Client: The target is a bacteriophage protein: MGFGVDKIDRQSWLVKFRRAKCQDTLDTMRDAAIRNYEGNIRVIADIVLAHEARETEIEKGMFCRIAR

The starting nanobody, numbered sequentially, is: DVQLQASGGGSVQAGGSLRLSCVASQNVSIFNKLGWYRQVPGSQRERVALIEGDSTSYAGSVEGRFTISRDNAKNSIYLQMNNLKPEDSAVYYCRAEGLYVYWGQGTQVTVSS

The two are predicted to dock like this:
């Protein structure tokens, strides 16, 4: 329950990554985020999972999880 | 740091074949995703082929014509492109994802009718 002091959770990363419309922009944002949190395994795991979720949205277009 | 060099592009007539190569400066086994993307000017890069673990997947427009493979001993991934069409003309980029993501500089493929 690290909620409250951890505003950098997976959902927050996904919201940020939704500004990327293509793979190369998304990869740039991911790697910059990882560099900013080097040594923080928990935050990096959330960054990676949000990146994967956004990849799926970009590739499937029609199947993106829109607040449903 | 990891560097990727893509090569093997060129000009071919429709129906022809090309094989792209991408050589990594480190063993490609350290990456959990390896892939090829392509881009025409004015468009976004699109995924063409992906290796993830033992699985491969392809864009629908190239399935059955393109084959991605890797050779860990040569630190390389390949894209065999058969039955090429003019719409396959693009700059092709290899991509490797581990902790960080690395892109090759691209190789131009031009298919003329």
């Amino acid at each position: 329950m690290g909620f409250g002091v951890d505003k950098i959770d997976r959902q927050s990363w996904l919201v940020k990554f939704r500004r990327a419309k293509c793979q190369d922009t998304l990869d740039t944002m991911r790697d910059a985020a990882i560099r900013n949190y080097e040594g923080n395994i928990r935050v990096i795991a959330d960054i990676v999972l949000a990146h994967e979720a956004r990849e799926t949205e970009i590739e499937k277009g029609m199947f993106c999880r829109i607040a449903r | 740091d990891v560097q990727l060099q893509a090569s093997g592009g060129g000009s071919v007539q429709a129906g022809g074949s090309l094989r792209l190569s991408c050589v990594a400066s480190q063993n490609v086994s350290i990456f959990n995703k390896l892939g090829w993307y392509r881009q025409v000017p004015g468009s976004q890069r699109e995924r063409v082929a992906l290796i993830e673990g033992d699985s491969t997947s392809y864009a629908g427009s190239v399935e059955g014509r393109f084959t991605i493979s890797r050779d860990n001993a040569k630190n390389s991934i390949y894209l065999q492109m058969n039955n090429l069409k003019p719409e396959d003309s693009a700059v092709y980029y290899c991509r490797a994802e581990g902790l960080y993501v690395y892109w090759g500089q691209g190789t131009q493929v031009t298919v003329s009718s």

Consultant: All structures and outcomes here come from computational prediction, not laboratory measurement.

Client: Binder Lys33 forms a salt bridge with target Glu55, while binder Arg95 bridges to Asp27 and Glu55 and rests against Gln23. Can the p.Lys33Arg, p.Arg95Glu variant out-bind the starting design, our reference?

Consultant: No, it is predicted to fall far short, with no reliable binding pose. Reversing the charge at 95 probably repels the two target acids, though the changes cannot be separated.

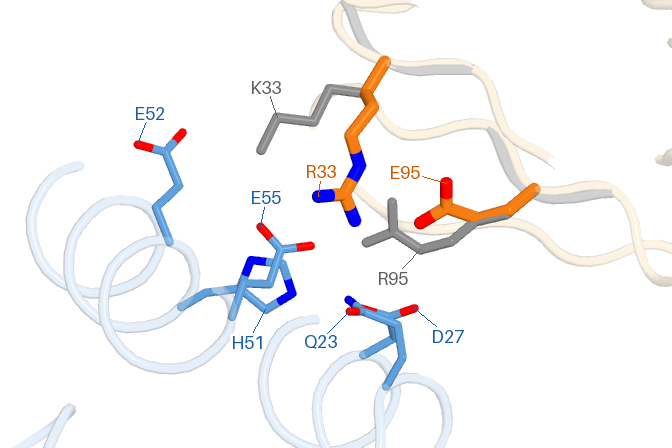
Changes p.Arg95Glu and p.Lys33Arg are overlaid on the reference pose near target Asp27 and Glu55, with old side chains gray, new ones orange and target residues blue. In every panel, a dashed line is a polar contact in that particular model; the text goes by what most predictions agree on, which may be fewer bonds.

Client: Binder Glu97 pairs with target Arg30 but lies near the like-charged Glu52 and Glu55. How does p.Glu97Trp affect predicted affinity?

Consultant: Predicted affinity falls sharply, and the binder's placement becomes uncertain. The large indole ring may not fit here.

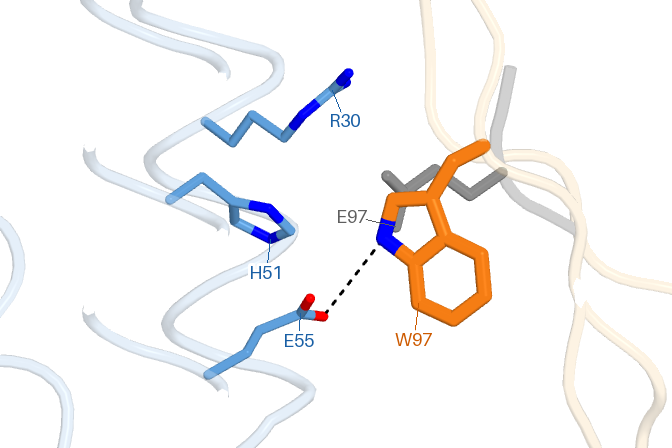
Change p.Glu97Trp appears with target Arg30, His51 and Glu55.

Client: Binder Tyr100 lies against target Asp31, Ile34 and Arg35 and hydrogen-bonds to Glu38. Does p.Tyr100Trp hurt or help?

Consultant: It hurts predicted binding. Tryptophan covers the same helical patch but loses the Glu38 bond. That loss, or a poorer fit of the larger ring, may be responsible.

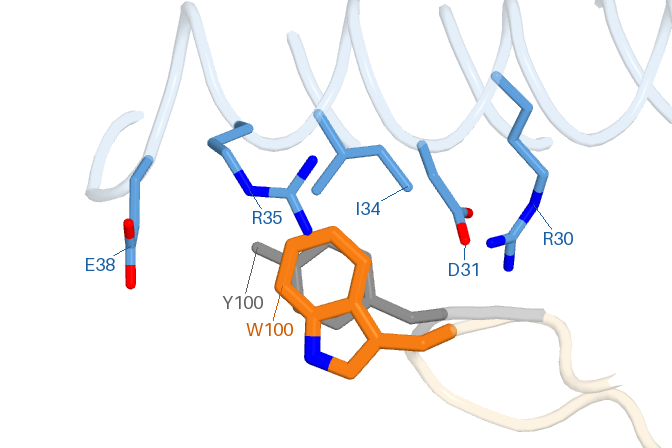
Change p.Tyr100Trp appears with target Asp31, Ile34, Arg35 and Glu38.

Client: Binder Leu99 touches target Ile34 and makes a backbone hydrogen bond to Arg30. Can p.Leu99Phe, with p.Arg95Lys at the acid-bridging position, beat the reference?

Consultant: No, predicted binding is far weaker, without a trustworthy pose. Lysine keeps the charge but lacks arginine's broad guanidinium group, which may be needed to span both acids. The phenylalanine could also be at fault.

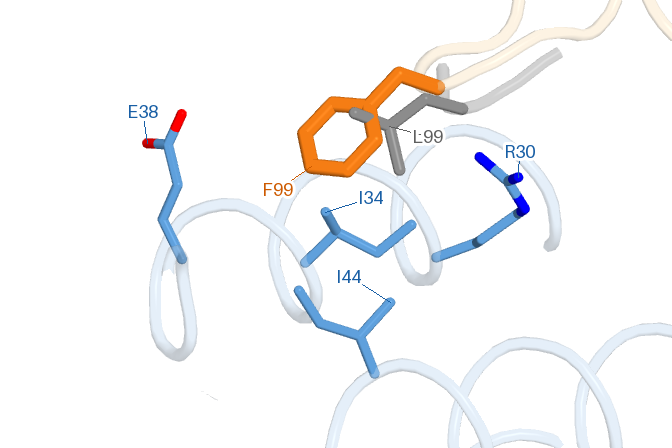
Change p.Leu99Phe is shown near target Arg30, Ile34 and Glu38.

Client: Binder Val101 sits against target Asp27 and Arg30, its backbone bonded to Asp31. What happens with p.Val101Lys, plus p.Arg95His at the acid pair and p.Leu99Trp beside target Ile34?

Consultant: Predicted affinity drops steeply, and no clear docking emerges. Histidine is short and mostly neutral, so it probably cannot keep the salt bridges, while the other changes add bulk that may interfere.

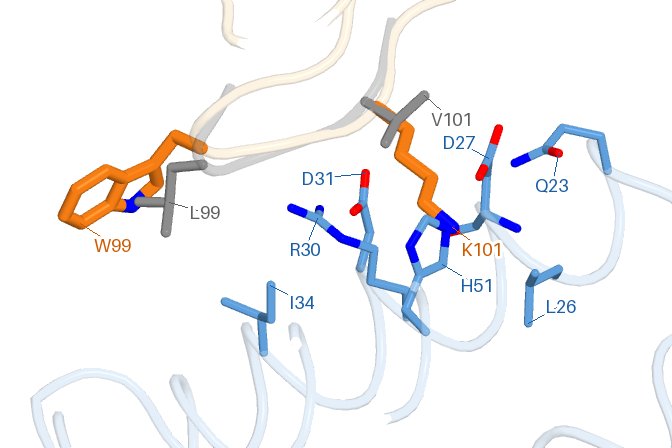
Changes p.Leu99Trp and p.Val101Lys are overlaid on the reference pose near target Asp27, Arg30 and Ile34.

Client: Do p.Arg95Asp, facing target Asp27 and Glu55, and p.Tyr100Lys, replacing the ring on target Ile34 and Arg35, hurt or help?

Consultant: Together they hurt predicted binding badly, leaving the pose unresolved. Aspartate would face two acids and lysine would approach an arginine, so repulsion is plausible at either site.

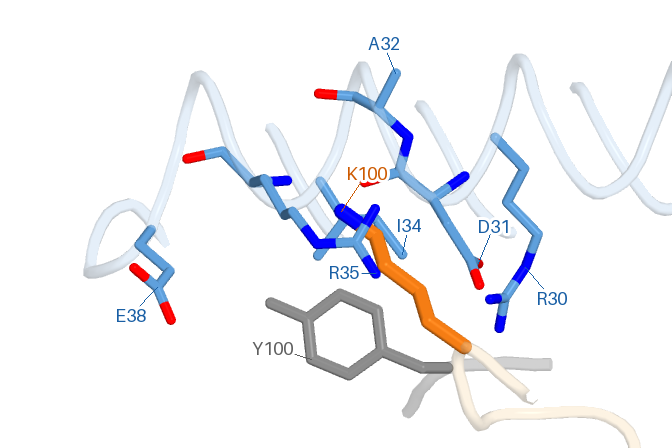
Change p.Tyr100Lys is overlaid on the reference pose near target Asp31, Ile34 and Arg35.

Client: Change p.Glu97Leu gives up the salt bridge to target Arg30. Can this variant out-bind the reference?

Consultant: Yes, it is predicted to, and it becomes the reference. Binder Leu97 settles against target His51, and binder Val101 gains packing against target Asp31. Removing a negative charge near target Glu52 and Glu55 probably outweighs the lost bridge, and leucine does so without tryptophan's bulk.

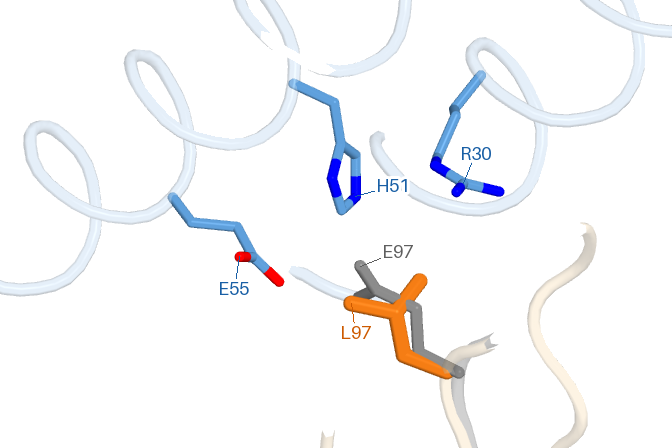
Change p.Glu97Leu appears with target Arg30, His51 and Glu55.

Client: What follows from p.Arg95Ile, at the bridges to target Asp27 and Glu55, together with p.Leu97Phe, at the contact with target His51?

Consultant: Predicted affinity falls a long way, with no dependable pose. Isoleucine cannot form salt bridges, and phenylalanine may crowd its site. Either could account for the loss.

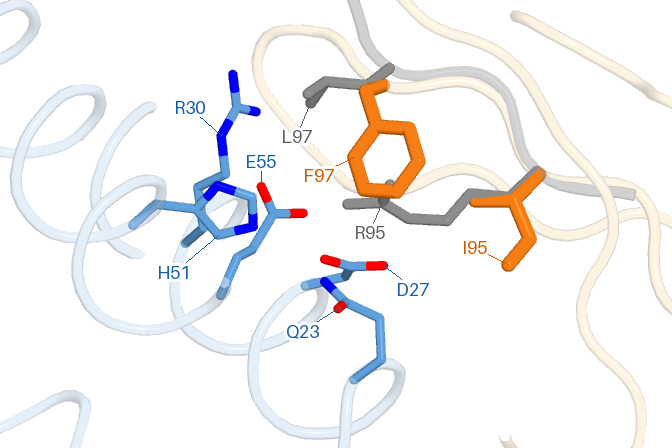
Changes p.Arg95Ile and p.Leu97Phe are overlaid on the reference pose near target Asp27, His51 and Glu55.

Client: Consider p.Arg95Tyr at the acid pair, with p.Tyr100Ser and p.Val101Thr, where the binder lies along the target helix from Asp27 to Arg35. Do they hurt or help?

Consultant: They greatly hurt predicted binding, and the binder finds no convincing position. The likely costs are the lost charge at 95, the missing ring at 100 and a more polar side chain at 101, in unknown proportions.

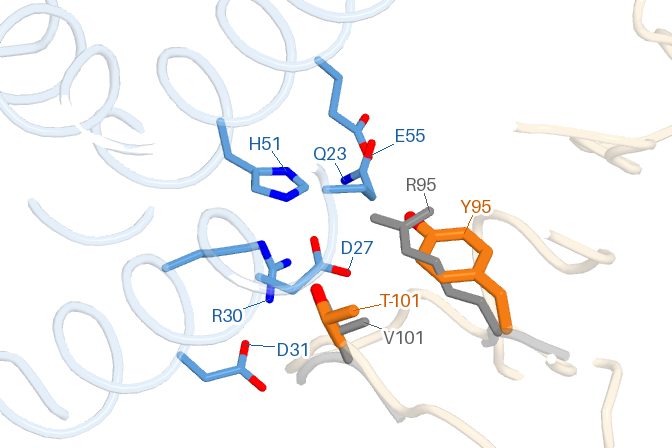
Changes p.Arg95Tyr and p.Val101Thr are overlaid on the reference pose near target Asp27, Arg30 and Glu55.

Client: Binder Val101 now contacts target Asp27, Arg30 and Asp31. Can p.Val101Tyr alone beat the reference?

Consultant: No, it falls far short in predicted binding, and its pose is uncertain. With the backbone held close to the target helix by a hydrogen bond, there is probably too little room for an aromatic ring.

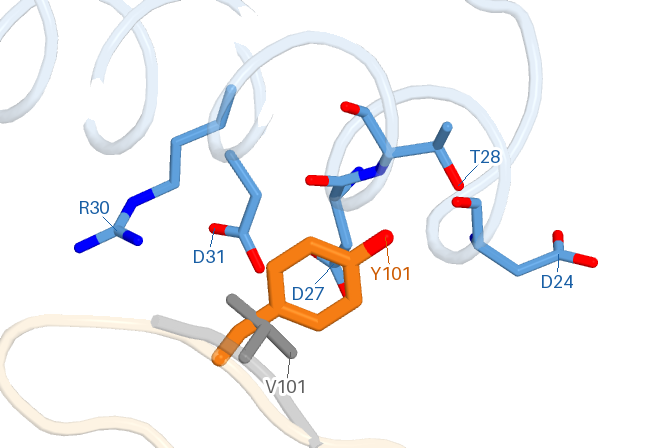
Change p.Val101Tyr is overlaid on the reference pose near target Asp27, Arg30 and Asp31.

Client: Take p.Val101Ile at that same site, p.Tyr100Phe on target Asp31, Ile34 and Arg35, and p.Thr56Ile at a CDR2 position with no steady target contact. How does predicted affinity respond?

Consultant: Predicted affinity rises, and all three changes enter the reference. Binder Ile101 keeps valine's contacts and also reaches target His51. Binder Phe100 preserves the ring's packing, while Ile56 still has no lasting contact. Isoleucine's extra carbon plausibly fills a small gap, but no single change can take the credit.

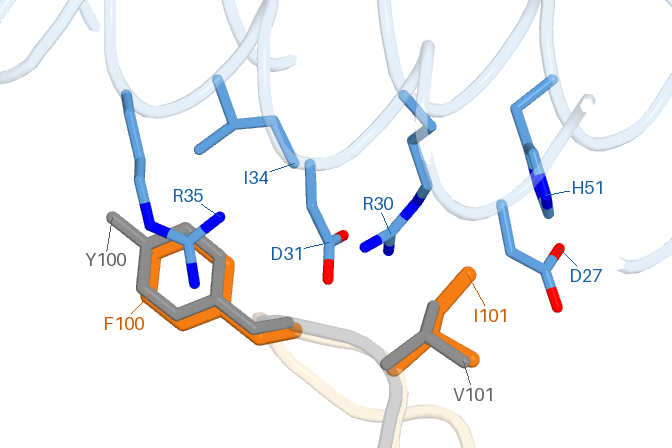
Changes p.Val101Ile and p.Tyr100Phe appear with target Arg30, Asp31, Ile34 and His51.

Client: Binder Asn32, in CDR1, has no consistent partner on the target. Does p.Asn32Ser hurt or help?

Consultant: Neither, as predicted binding is about the same. Serine makes no stable contact either, which probably explains the tie. The reference keeps asparagine.

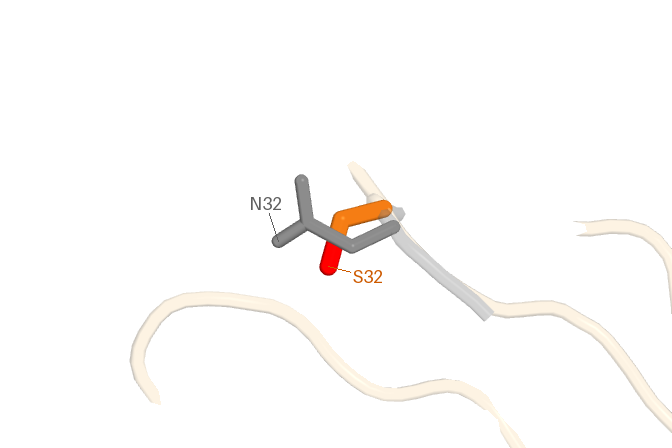
Change p.Asn32Ser is shown with no target residue close enough to draw.

Client: Can a variant out-bind the reference with p.Arg95Gln at the acid pair, p.Leu99Gln at the backbone bond to target Arg30, and p.Ile101Lys against target Asp27, Arg30 and His51?

Consultant: No, it is predicted to bind far more weakly, with no settled pose. Glutamine at 95 lacks the charge for salt bridges, and lysine at 101 would bring a positive charge beside target Arg30. Both are plausible causes, but neither is isolated.

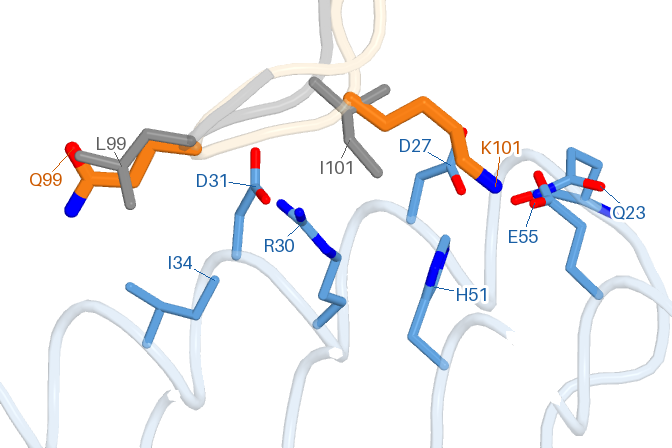
Changes p.Ile101Lys and p.Leu99Gln are overlaid on the reference pose near target Arg30, Ile34 and His51.

Client: In the current reference, binder Leu97 only grazes target Arg30 and His51, and binder Leu99 offers just its backbone bond. What do p.Leu97Val and p.Leu99His do?

Consultant: Predicted affinity rises, making this variant the reference. Binder His99 retains the bond to target Arg30, leans on Ile34 and hydrogen-bonds to Glu38. Binder Val97 merely brushes target Arg30. A ring that can both pack and donate a hydrogen bond seems suited to position 99, although the gain belongs to the pair.

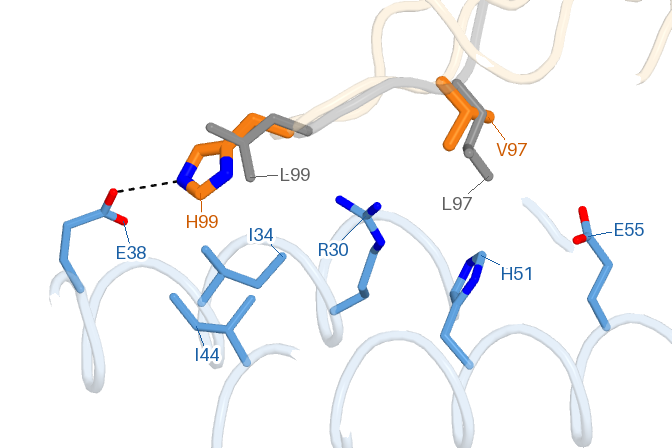
Changes p.Leu99His and p.Leu97Val appear with target Arg30, Ile34, Glu38 and His51.

Client: Binder Gly98 bonds through its backbone to target Arg30. Does p.Gly98Glu hurt or help when joined by p.Val97Ile, near that arginine, and p.Ile101Leu, against target Asp27, Arg30 and His51?

Consultant: The combination hurts predicted binding severely and yields no reliable pose. Glycine may permit a loop shape that glutamate resists, or leucine's different branching may fit poorly at 101. The change at 97 could contribute too.

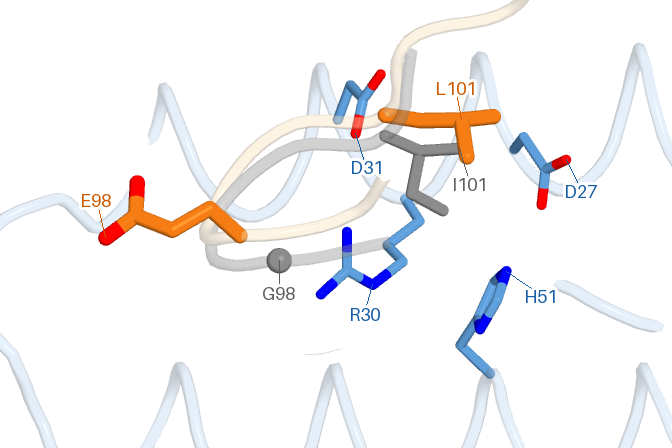
Changes p.Ile101Leu and p.Gly98Glu appear with target Asp27, Arg30, Asp31 and His51.

Client: Binder Phe100 covers target Asp31, Ile34 and Arg35. Can p.Phe100Tyr, restoring the starting residue, beat the reference?

Consultant: No, predicted binding falls far short. Tyrosine keeps only the contact with target Ile34. Elsewhere, binder Arg47 loses its salt bridge to target Glu55, and binder Trp103 its packing against target Asp24. Tyrosine sits well in earlier designs, so the altered loop may no longer accommodate its hydroxyl, though the contacts do not show why.

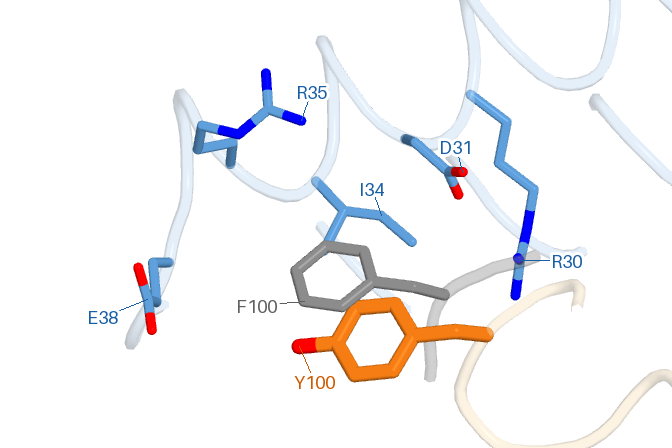
Change p.Phe100Tyr appears with target Asp31, Ile34, Arg35 and Glu38.

Client: Which design is best overall?

Consultant: The one carrying p.Thr56Ile, p.Glu97Val, p.Leu99His, p.Tyr100Phe and p.Val101Ile. It is predicted to bind far better than the start, with a confidently modelled interface.

Its sequence is: DVQLQASGGGSVQAGGSLRLSCVASQNVSIFNKLGWYRQVPGSQRERVALIEGDSISYAGSVEGRFTISRDNAKNSIYLQMNNLKPEDSAVYYCRAVGHFIYWGQGTQVTVSS

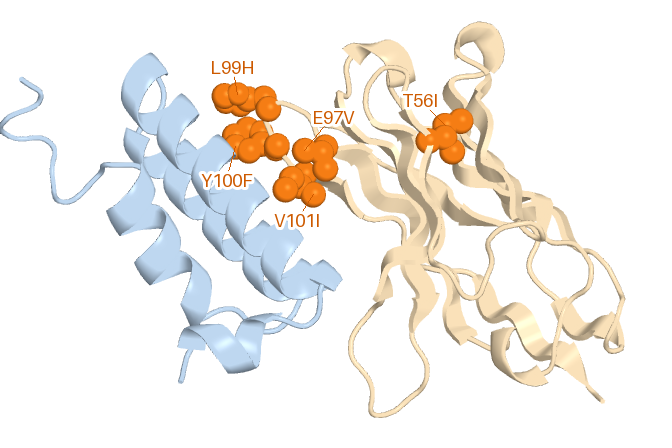
The whole final complex shows the target in pale blue and the binder in pale orange, with side chains that differ from the start as orange spheres.

Client: What does this target want from a binder?

Consultant: The predictions favor positive charges facing its acidic helices. Binder Arg95 bridges target Asp27 and Glu55, and every variant replacing it fares far worse, although each also carries other changes. Binder Lys33 and Arg47 add bridges to target Glu55, with Arg47 also reaching Glu59. The binder's framework residues Tyr37, Gln44, Arg45 and Trp103 hold the target stretch from Lys21 to Asp27, though no variant probes them.

Along the binder's CDR3, they favor a modest nonpolar side chain at 97, glycine retained at 98, histidine at 99, phenylalanine at 100 and isoleucine at 101, with backbone bonds to target Arg30 and Asp31. Several of these preferences rest on combined changes. The single changes argue against glutamate or tryptophan at 97, tyrosine at 101, tryptophan at 100 and, in the final loop, tyrosine at 100.